User: A lone tryptophan stands out among the residues of this binding site, on a LysR substrate binding domain-containing protein from Streptosporangiaceae. How does a 64-residue minibinder sit there?

Target sequence: MPYAIAILAELSARHPAITVEIRSMNFVEQTYVLHRREVDAAFLRPPLPPGVRSLHLATGPRVACLPADDPLVARAPLTLAQLSDHVVVDVPIPELREWWDYWTVNPRPDGRPVRYGPMAGDMDALLSAVARGQAIAFLPAEARYDYTRRGVSYVDVTDLPLSTSALAWLTDHDHPPVTALIQAARAVLQRN

Starting binder: MEEISPDQRLTLNAVEVNGVPTILLRLYRRDSDEPRRTYFLTDLRVLERFFSFGFAIRLRWPRR

Predicted structure:
């Protein structure tokens, strides 16, 4: 997640008395953790859930995640057209439909629907399905370095749209440490 | 450093160890107040690989 660690370091430098609790988050949890007030803020990838404010962090490329034995791995970089018949990992709940259709580019530029297959609620389940040759996925380019898995190869796709990352919090969240976090984030972004 | 699993909690605090600015990282099991592991870090970049796709944070001030 671009700038996230730098933002937490800036917050800690400005406010050493604040304890930062980090919680990992599966795909399903991102739909509700802010609204249930289980957390104060989240580093997310748009499209964002409704009712949040956000600060844009970065724009960057996406990559395809293929079985390592797929013949197309050797032909990278690819186009979306070369992937049109591949089965793509799906998400387990309808609340994620807009978010996941964004990441998979559904519908494709030619108007054809994505062929969804096995469901995954987290990154581990997603990578397992790909490693077993059951489906492909589309992820932020950082996944190439952050989510390594035996049997998985990451390949560039020339016509994948860029994606963004954001810091998000509830619109009406009145919590002074959240204000401190946002100020730390703006300071980091101003320097870059 | 151990693998960090999705069902663990992490806390970060700024501390000073012998005059050196340091980050105190604690790993907890979900629903436990006793840390399972404690680390003293002078560089947070080691955490970058655990937070690529998204994560959430809670922020706590000490009692007034």

Reply: The structures and outcomes here are computational predictions, with no experimental measurements behind them. Binder F53, in a loop, rests against that tryptophan, target W99. The binder's first and fourth strands hydrogen bond to the backbone of the target strand around V20 and I22, while its helix lies against target I5 and A9. Each round substitutes binder residues in the running best.

User: Binder L12, in the first strand, pairs with the backbone of target V20 and touches I22. What does L12M do?

Reply: It ranks about the same and is not kept. Methionine retains the backbone bond and trades target I22 for L8 and V20, probably one hydrophobic fit for another.

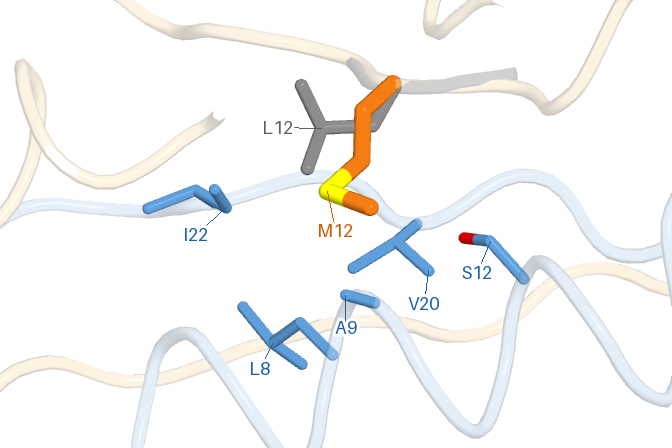
L12M near target L8, V20 and I22, with the old side chain gray, the new one orange and target residues blue. The close-ups each come from a single predicted structure, whose polar contacts are dashed; the text follows the consensus of the predictions, so the two can differ.

User: Further along, binder A14 lies against target S12 and P16. What about A14K?

Reply: The substitution is predicted to destabilize the complex and is dropped. Lysine touches target S12 and A13 but leaves P16. A long, charged side chain may fit poorly here, with no salt bridge to compensate.

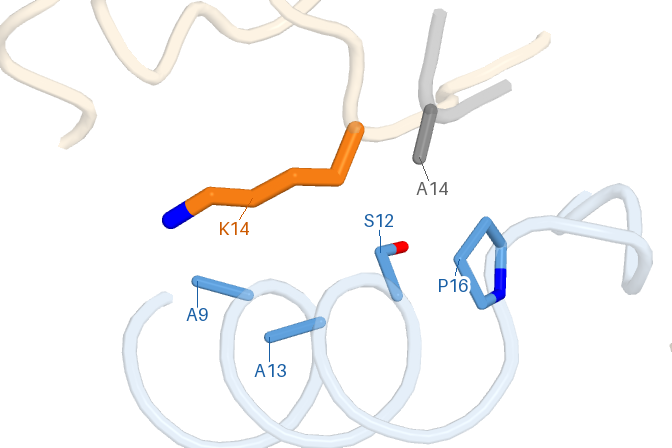
A14K beside target S12, A13 and P16.

User: In the binder's helix, L44 contacts target I5 and A9. How does L44M fare?

Reply: The score is essentially unchanged, so leucine stays. Methionine keeps both contacts and adds target L8, suggesting that either nonpolar side chain covers this surface adequately.

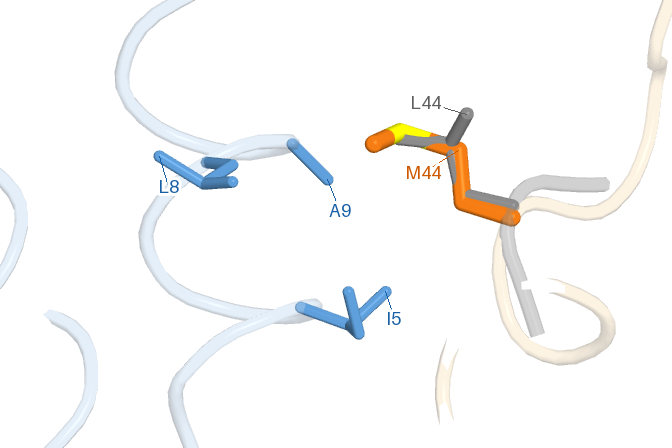
L44M against target I5, L8 and A9.

User: What about I57V with W61Y in the fourth strand? Binder I57 touches target I22, A41 and L181, and W61 touches I18 and P177.

Reply: The pair ranks level with the running best and is set aside. Valine exchanges target L181 for V20 and preserves the backbone bonds to D40 and A41. Tyrosine keeps the tryptophan's partners. Both retain the original chemistry, which likely explains the tie.

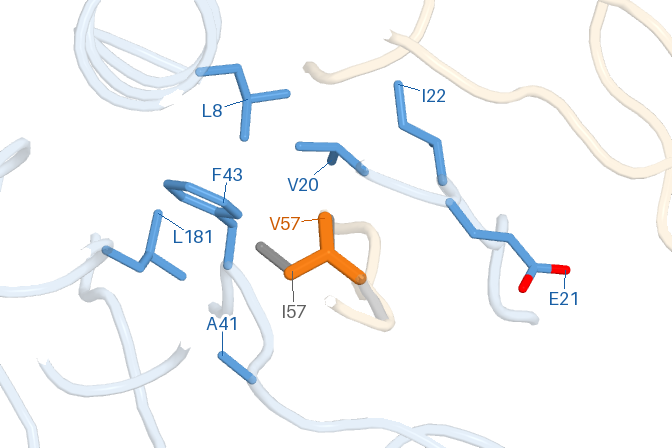
I57V among target V20, I22, A41 and L181.

User: And W61Y alone, where the tryptophan meets target I18 and P177?

Reply: It makes no appreciable difference and is not adopted. Tyrosine covers both residues, so a single aromatic ring seems sufficient.

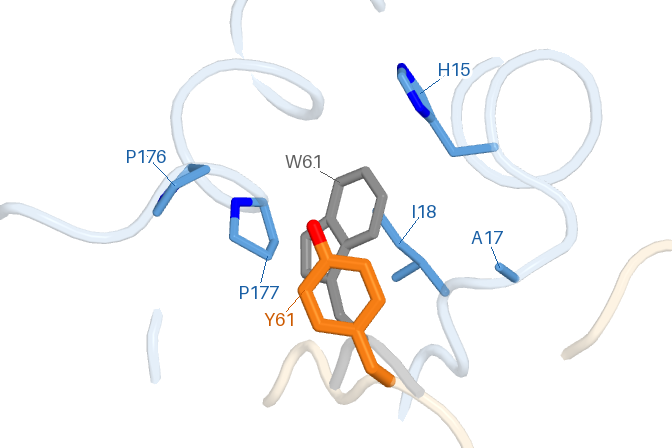
W61Y beside target I18 and P177.

User: Binder F53 contacts target F27, R45, W99, M123, P140 and Y147, with a backbone hydrogen bond to R45. What happens with F53D?

Reply: F53D is predicted to stabilize the complex and enters the running best. Aspartate gives up most of those contacts, but touches and hydrogen bonds to target Y147. A negative charge may suit the neighborhood of target R45, although no salt bridge appears in this round. The contacts do not fully explain the gain.

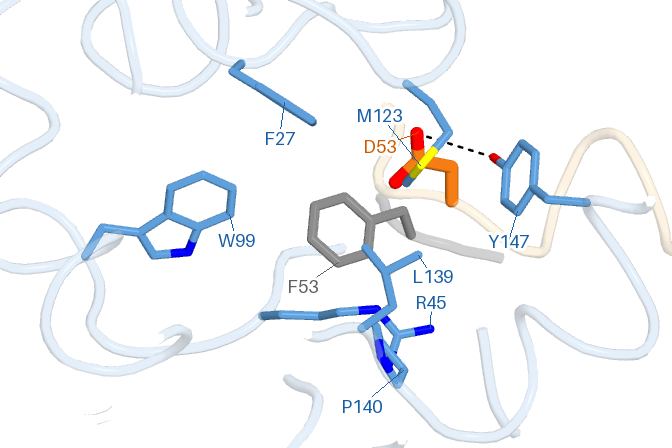
F53D near target R45, W99 and Y147.

User: Now take D7E with F51W, both in loops. Binder D7 has no persistent partner, while F51 touches target I5, L8 and I22 and bonds to the backbone of M1.

Reply: Together they are inferior by the score and are discarded. E7 finds no steady partner either, and W51 retains only target I22. The larger ring may fit awkwardly, but neither substitution is tested alone.

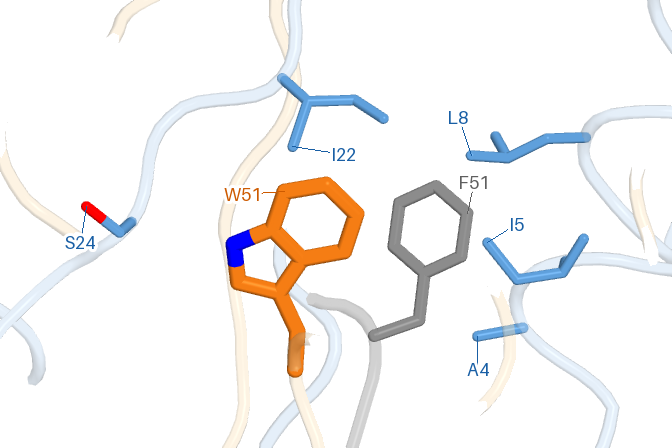
F51W near target I5, L8 and I22.

User: In the running best, binder R60 pairs with the backbone of target T19 and forms a salt bridge with E21. What does R60S change?

Reply: The ranking hardly moves, and arginine remains. Serine loses the salt bridge but keeps the backbone bond, so that charge pair appears dispensable.

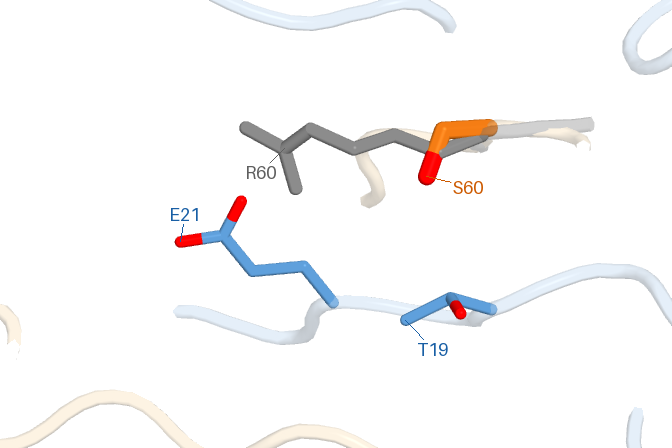
R60S beside target T19 and E21.

User: What about R30D with L59Y? Binder R30, in a loop, forms a salt bridge with target E29. L59 sits among target I18, V20, P177 and L181, its backbone bonding to D40 and H175.

Reply: This variant ranks far worse and is rejected. It has no reliable predicted placement, so new contacts cannot be read. Aspartate could repel target E29, or tyrosine could crowd the leucine's hydrophobic pocket.

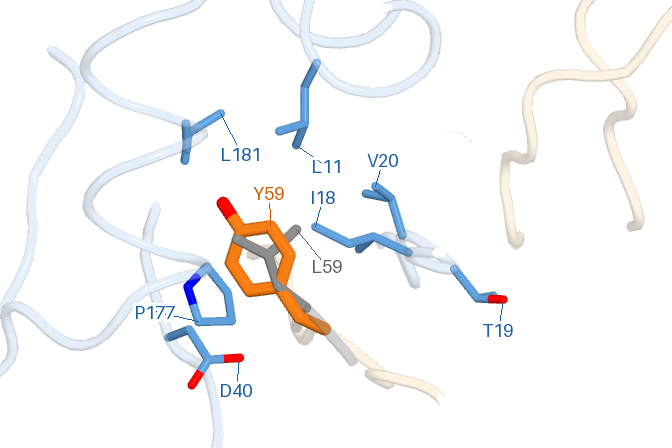
L59Y with target I18, V20, P177 and L181.

User: How do I57V, R58K and R60S fare together? Binder I57 touches target I22, A41 and L181, R58 touches E38, and R60 has its salt bridge to E21.

Reply: They score on a par with the running best, which stands. Valine contacts target V20 and A41, and the E38 contact and salt bridge disappear. All three positions keep their backbone bonds, suggesting that strand pairing matters more than these side-chain details.

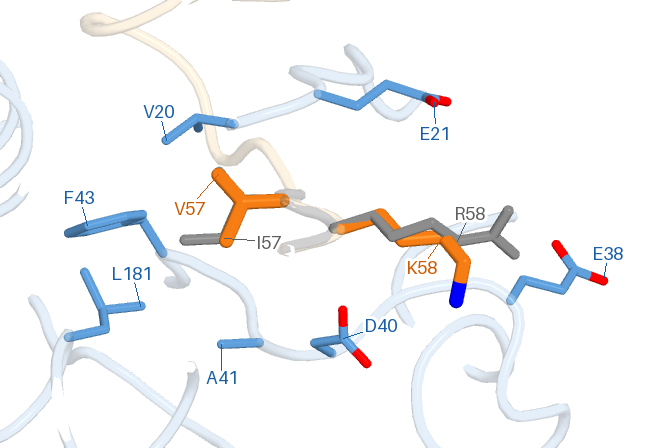
I57V and R58K near target V20, E21, E38 and A41.

User: Consider A14E, F51Y and R60W. The old residues meet target S12 and P16; M1, I5, L8 and I22; and T19 and E21, respectively.

Reply: The combination is predicted to destabilize the complex and is not retained. E14 loses target S12, Y51 loses L8, and W60 lies across T19 and E21 without a salt bridge. Binder N13 also loses its hydrogen bond to target T19. The first strand may be disturbed, but no single substitution can be blamed.

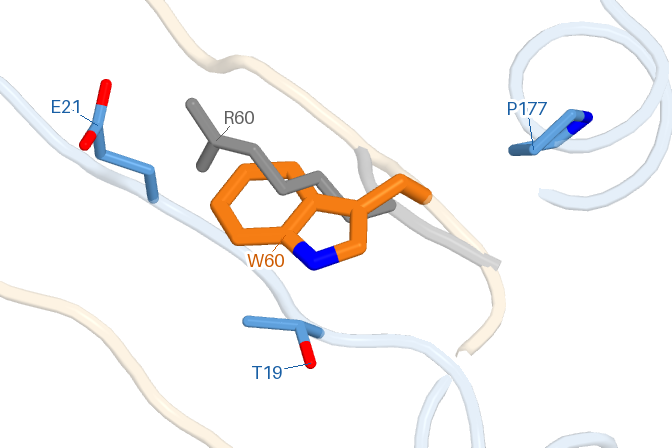
R60W beside target T19 and E21.

User: What of A14L with L59H? Binder A14 touches target S12 and P16, and L59 occupies the pocket of I18, V20, P177 and L181.

Reply: The result is far inferior by the score, with no trustworthy model of the complex, and is dropped. A polar ring may suit that nonpolar pocket poorly, which would also fit L59Y. Both times, however, another substitution comes along.

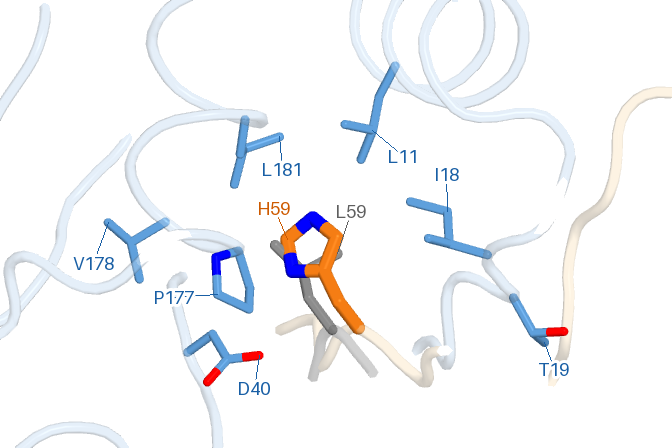
L59H with target I18, P177 and L181.

User: Binder A56, in the fourth strand, pairs with the backbone of target R23 and touches M25 and V39. What does A56T do?

Reply: It ranks better and joins F53D in the running best. Threonine keeps those contacts and reaches target V33, while binder G54 gains a backbone bond to target M25. A beta-branched side chain favors strand geometry and probably fills this space more fully.

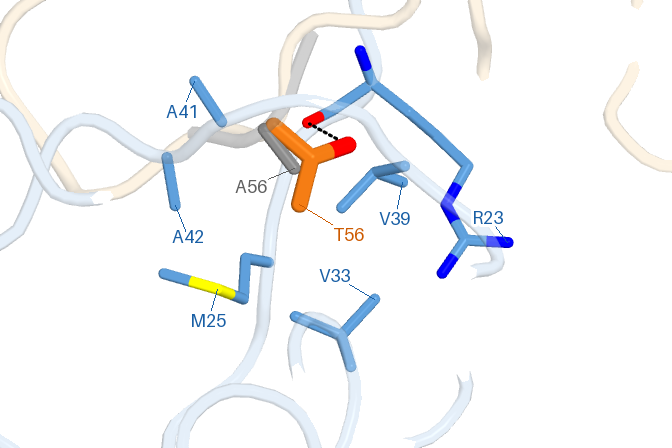
A56T among target R23, M25, V33 and V39.

User: Back in the helix, binder E48 rests on target I5. How does E48H compare?

Reply: Predicted stability is about the same, so glutamate stays. Histidine only grazes target I5 and D146, suggesting a peripheral position.

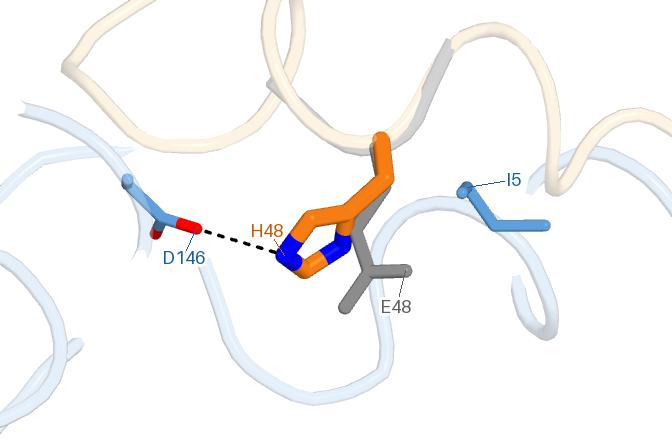
E48H near target I5 and D146.

User: What about the loop substitutions F51L, G54M and P62T together? Binder F51 contacts target M1, I5, L8 and I22, G54 bonds to the backbone of M25, and P62 touches A17.

Reply: The trio is superior by the score, and all are carried forward. M54 nestles against target M25, L44 and W99, while T62 hydrogen bonds to target A17 and T19. L51 keeps only target I22, as W51 does, so that loss alone cannot explain the earlier setback. New hydrophobic packing and extended strand pairing plausibly help, though their shares are unknown.

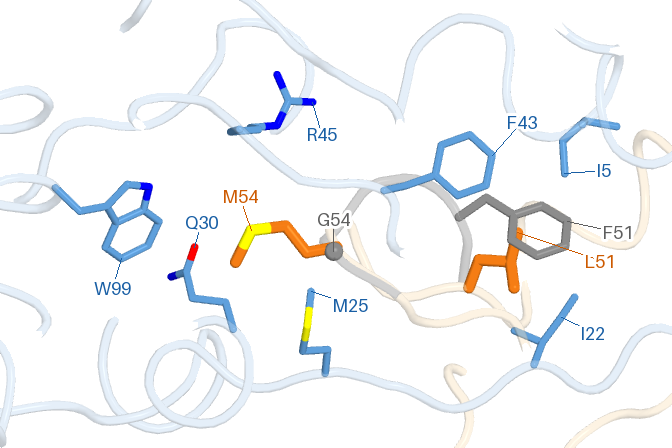
G54M and F51L near target I22, M25 and W99.

User: Binder L12 now touches target L8, V20 and I22. What does L12M do in this setting?

Reply: Again it ranks no better or worse, and leucine stays. Methionine touches only target L8 but keeps the backbone bond to V20, which may matter more than exact packing.

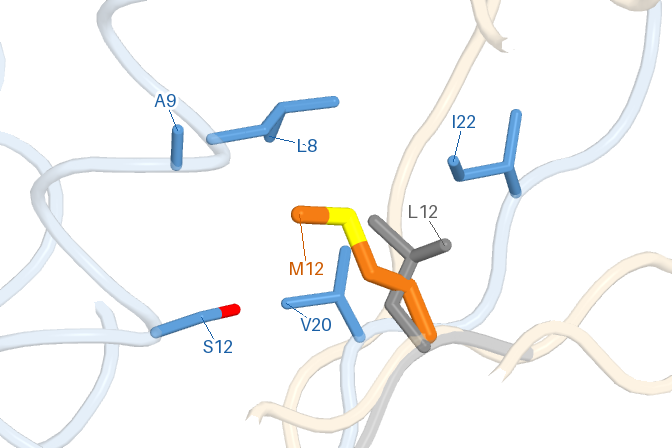
L12M near target L8, V20 and I22.

User: Take M1I, I57R and T62N. Binder M1 has no lasting contact, I57 sits among target V20, I22, A41 and F43, and T62 bonds to A17 and T19.

Reply: They are predicted to destabilize the complex greatly and are discarded. No dependable binding geometry emerges. Burying arginine in a hydrophobic pocket that tolerates valine is the likeliest cause, although the other substitutions may contribute.

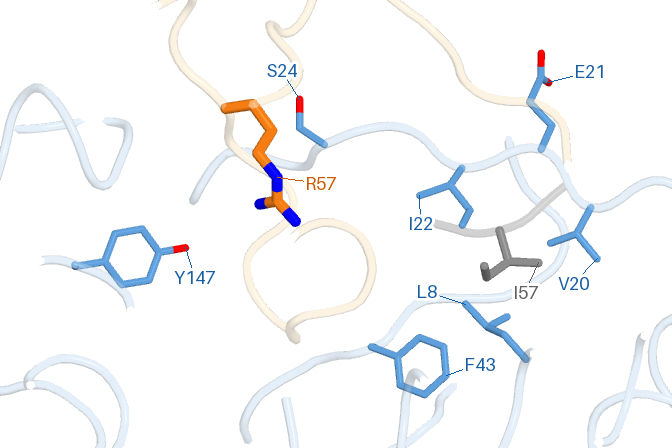
I57R, with the variant laid onto the earlier design's pose, near target V20, I22 and F43.

User: And E3K with S52P, both in loops? Binder E3 touches and hydrogen bonds to target Y147, while S52 just brushes S24, M25 and Y147.

Reply: This pair ranks better and becomes part of the running best. K3 lies against target D146 and Y147, and P52 against S24. Lysine may complement the aspartate's charge, and proline may stiffen the loop, but their effects are not separated.

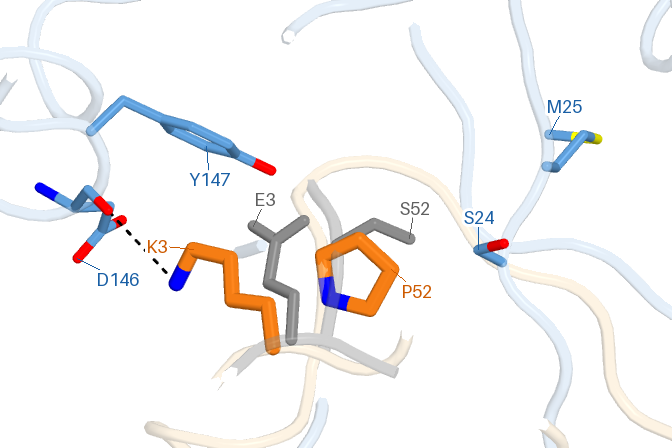
E3K and S52P near target S24, D146 and Y147.

User: Which design is best overall?

Reply: The one carrying E3K, F51L, S52P, F53D, G54M, A56T and P62T. It ranks far better than the start, and its interface is predicted with confidence.

Final binder: MEKISPDQRLTLNAVEVNGVPTILLRLYRRDSDEPRRTYFLTDLRVLERFLPDMFTIRLRWTRR

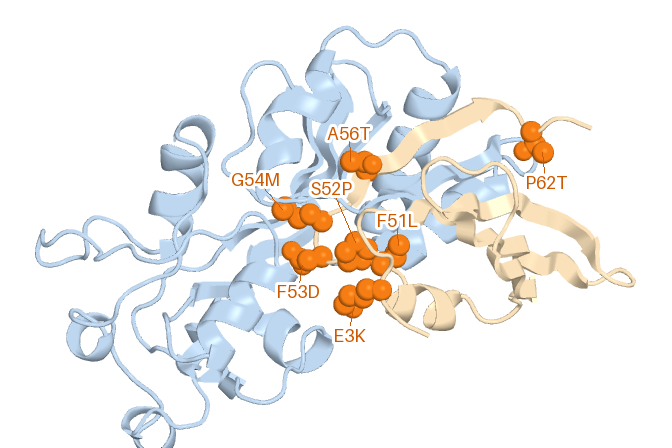
The whole final complex, with the target pale blue, the binder pale orange and side chains that differ from the start as orange spheres.

User: What does this target want from a binder?

Reply: The predictions favor backbone pairing along target A17 to M25 and D40 to F43, chiefly through binder positions 10, 12 and 54 to 62. Nonpolar side chains support it: phenylalanine at binder 55, isoleucine or valine at 57, leucine at 59, an aromatic at 61, and leucine or methionine at 12 and 44.

The clearest predicted gains come from threonine at binder 56, reaching target V33, and aspartate at 53, which in the final model forms a salt bridge with target R45. Leucine at 51, methionine at 54 and threonine at 62 are favored as a group, as are lysine at 3 and proline at 52. Binder 48, 58 and 60 appear more forgiving.

The predictions argue against lysine at binder 14. On evidence from combined substitutions only, they also discourage rings larger than phenylalanine at 51, and charged or polar side chains in the hydrophobic pockets around 57 and 59.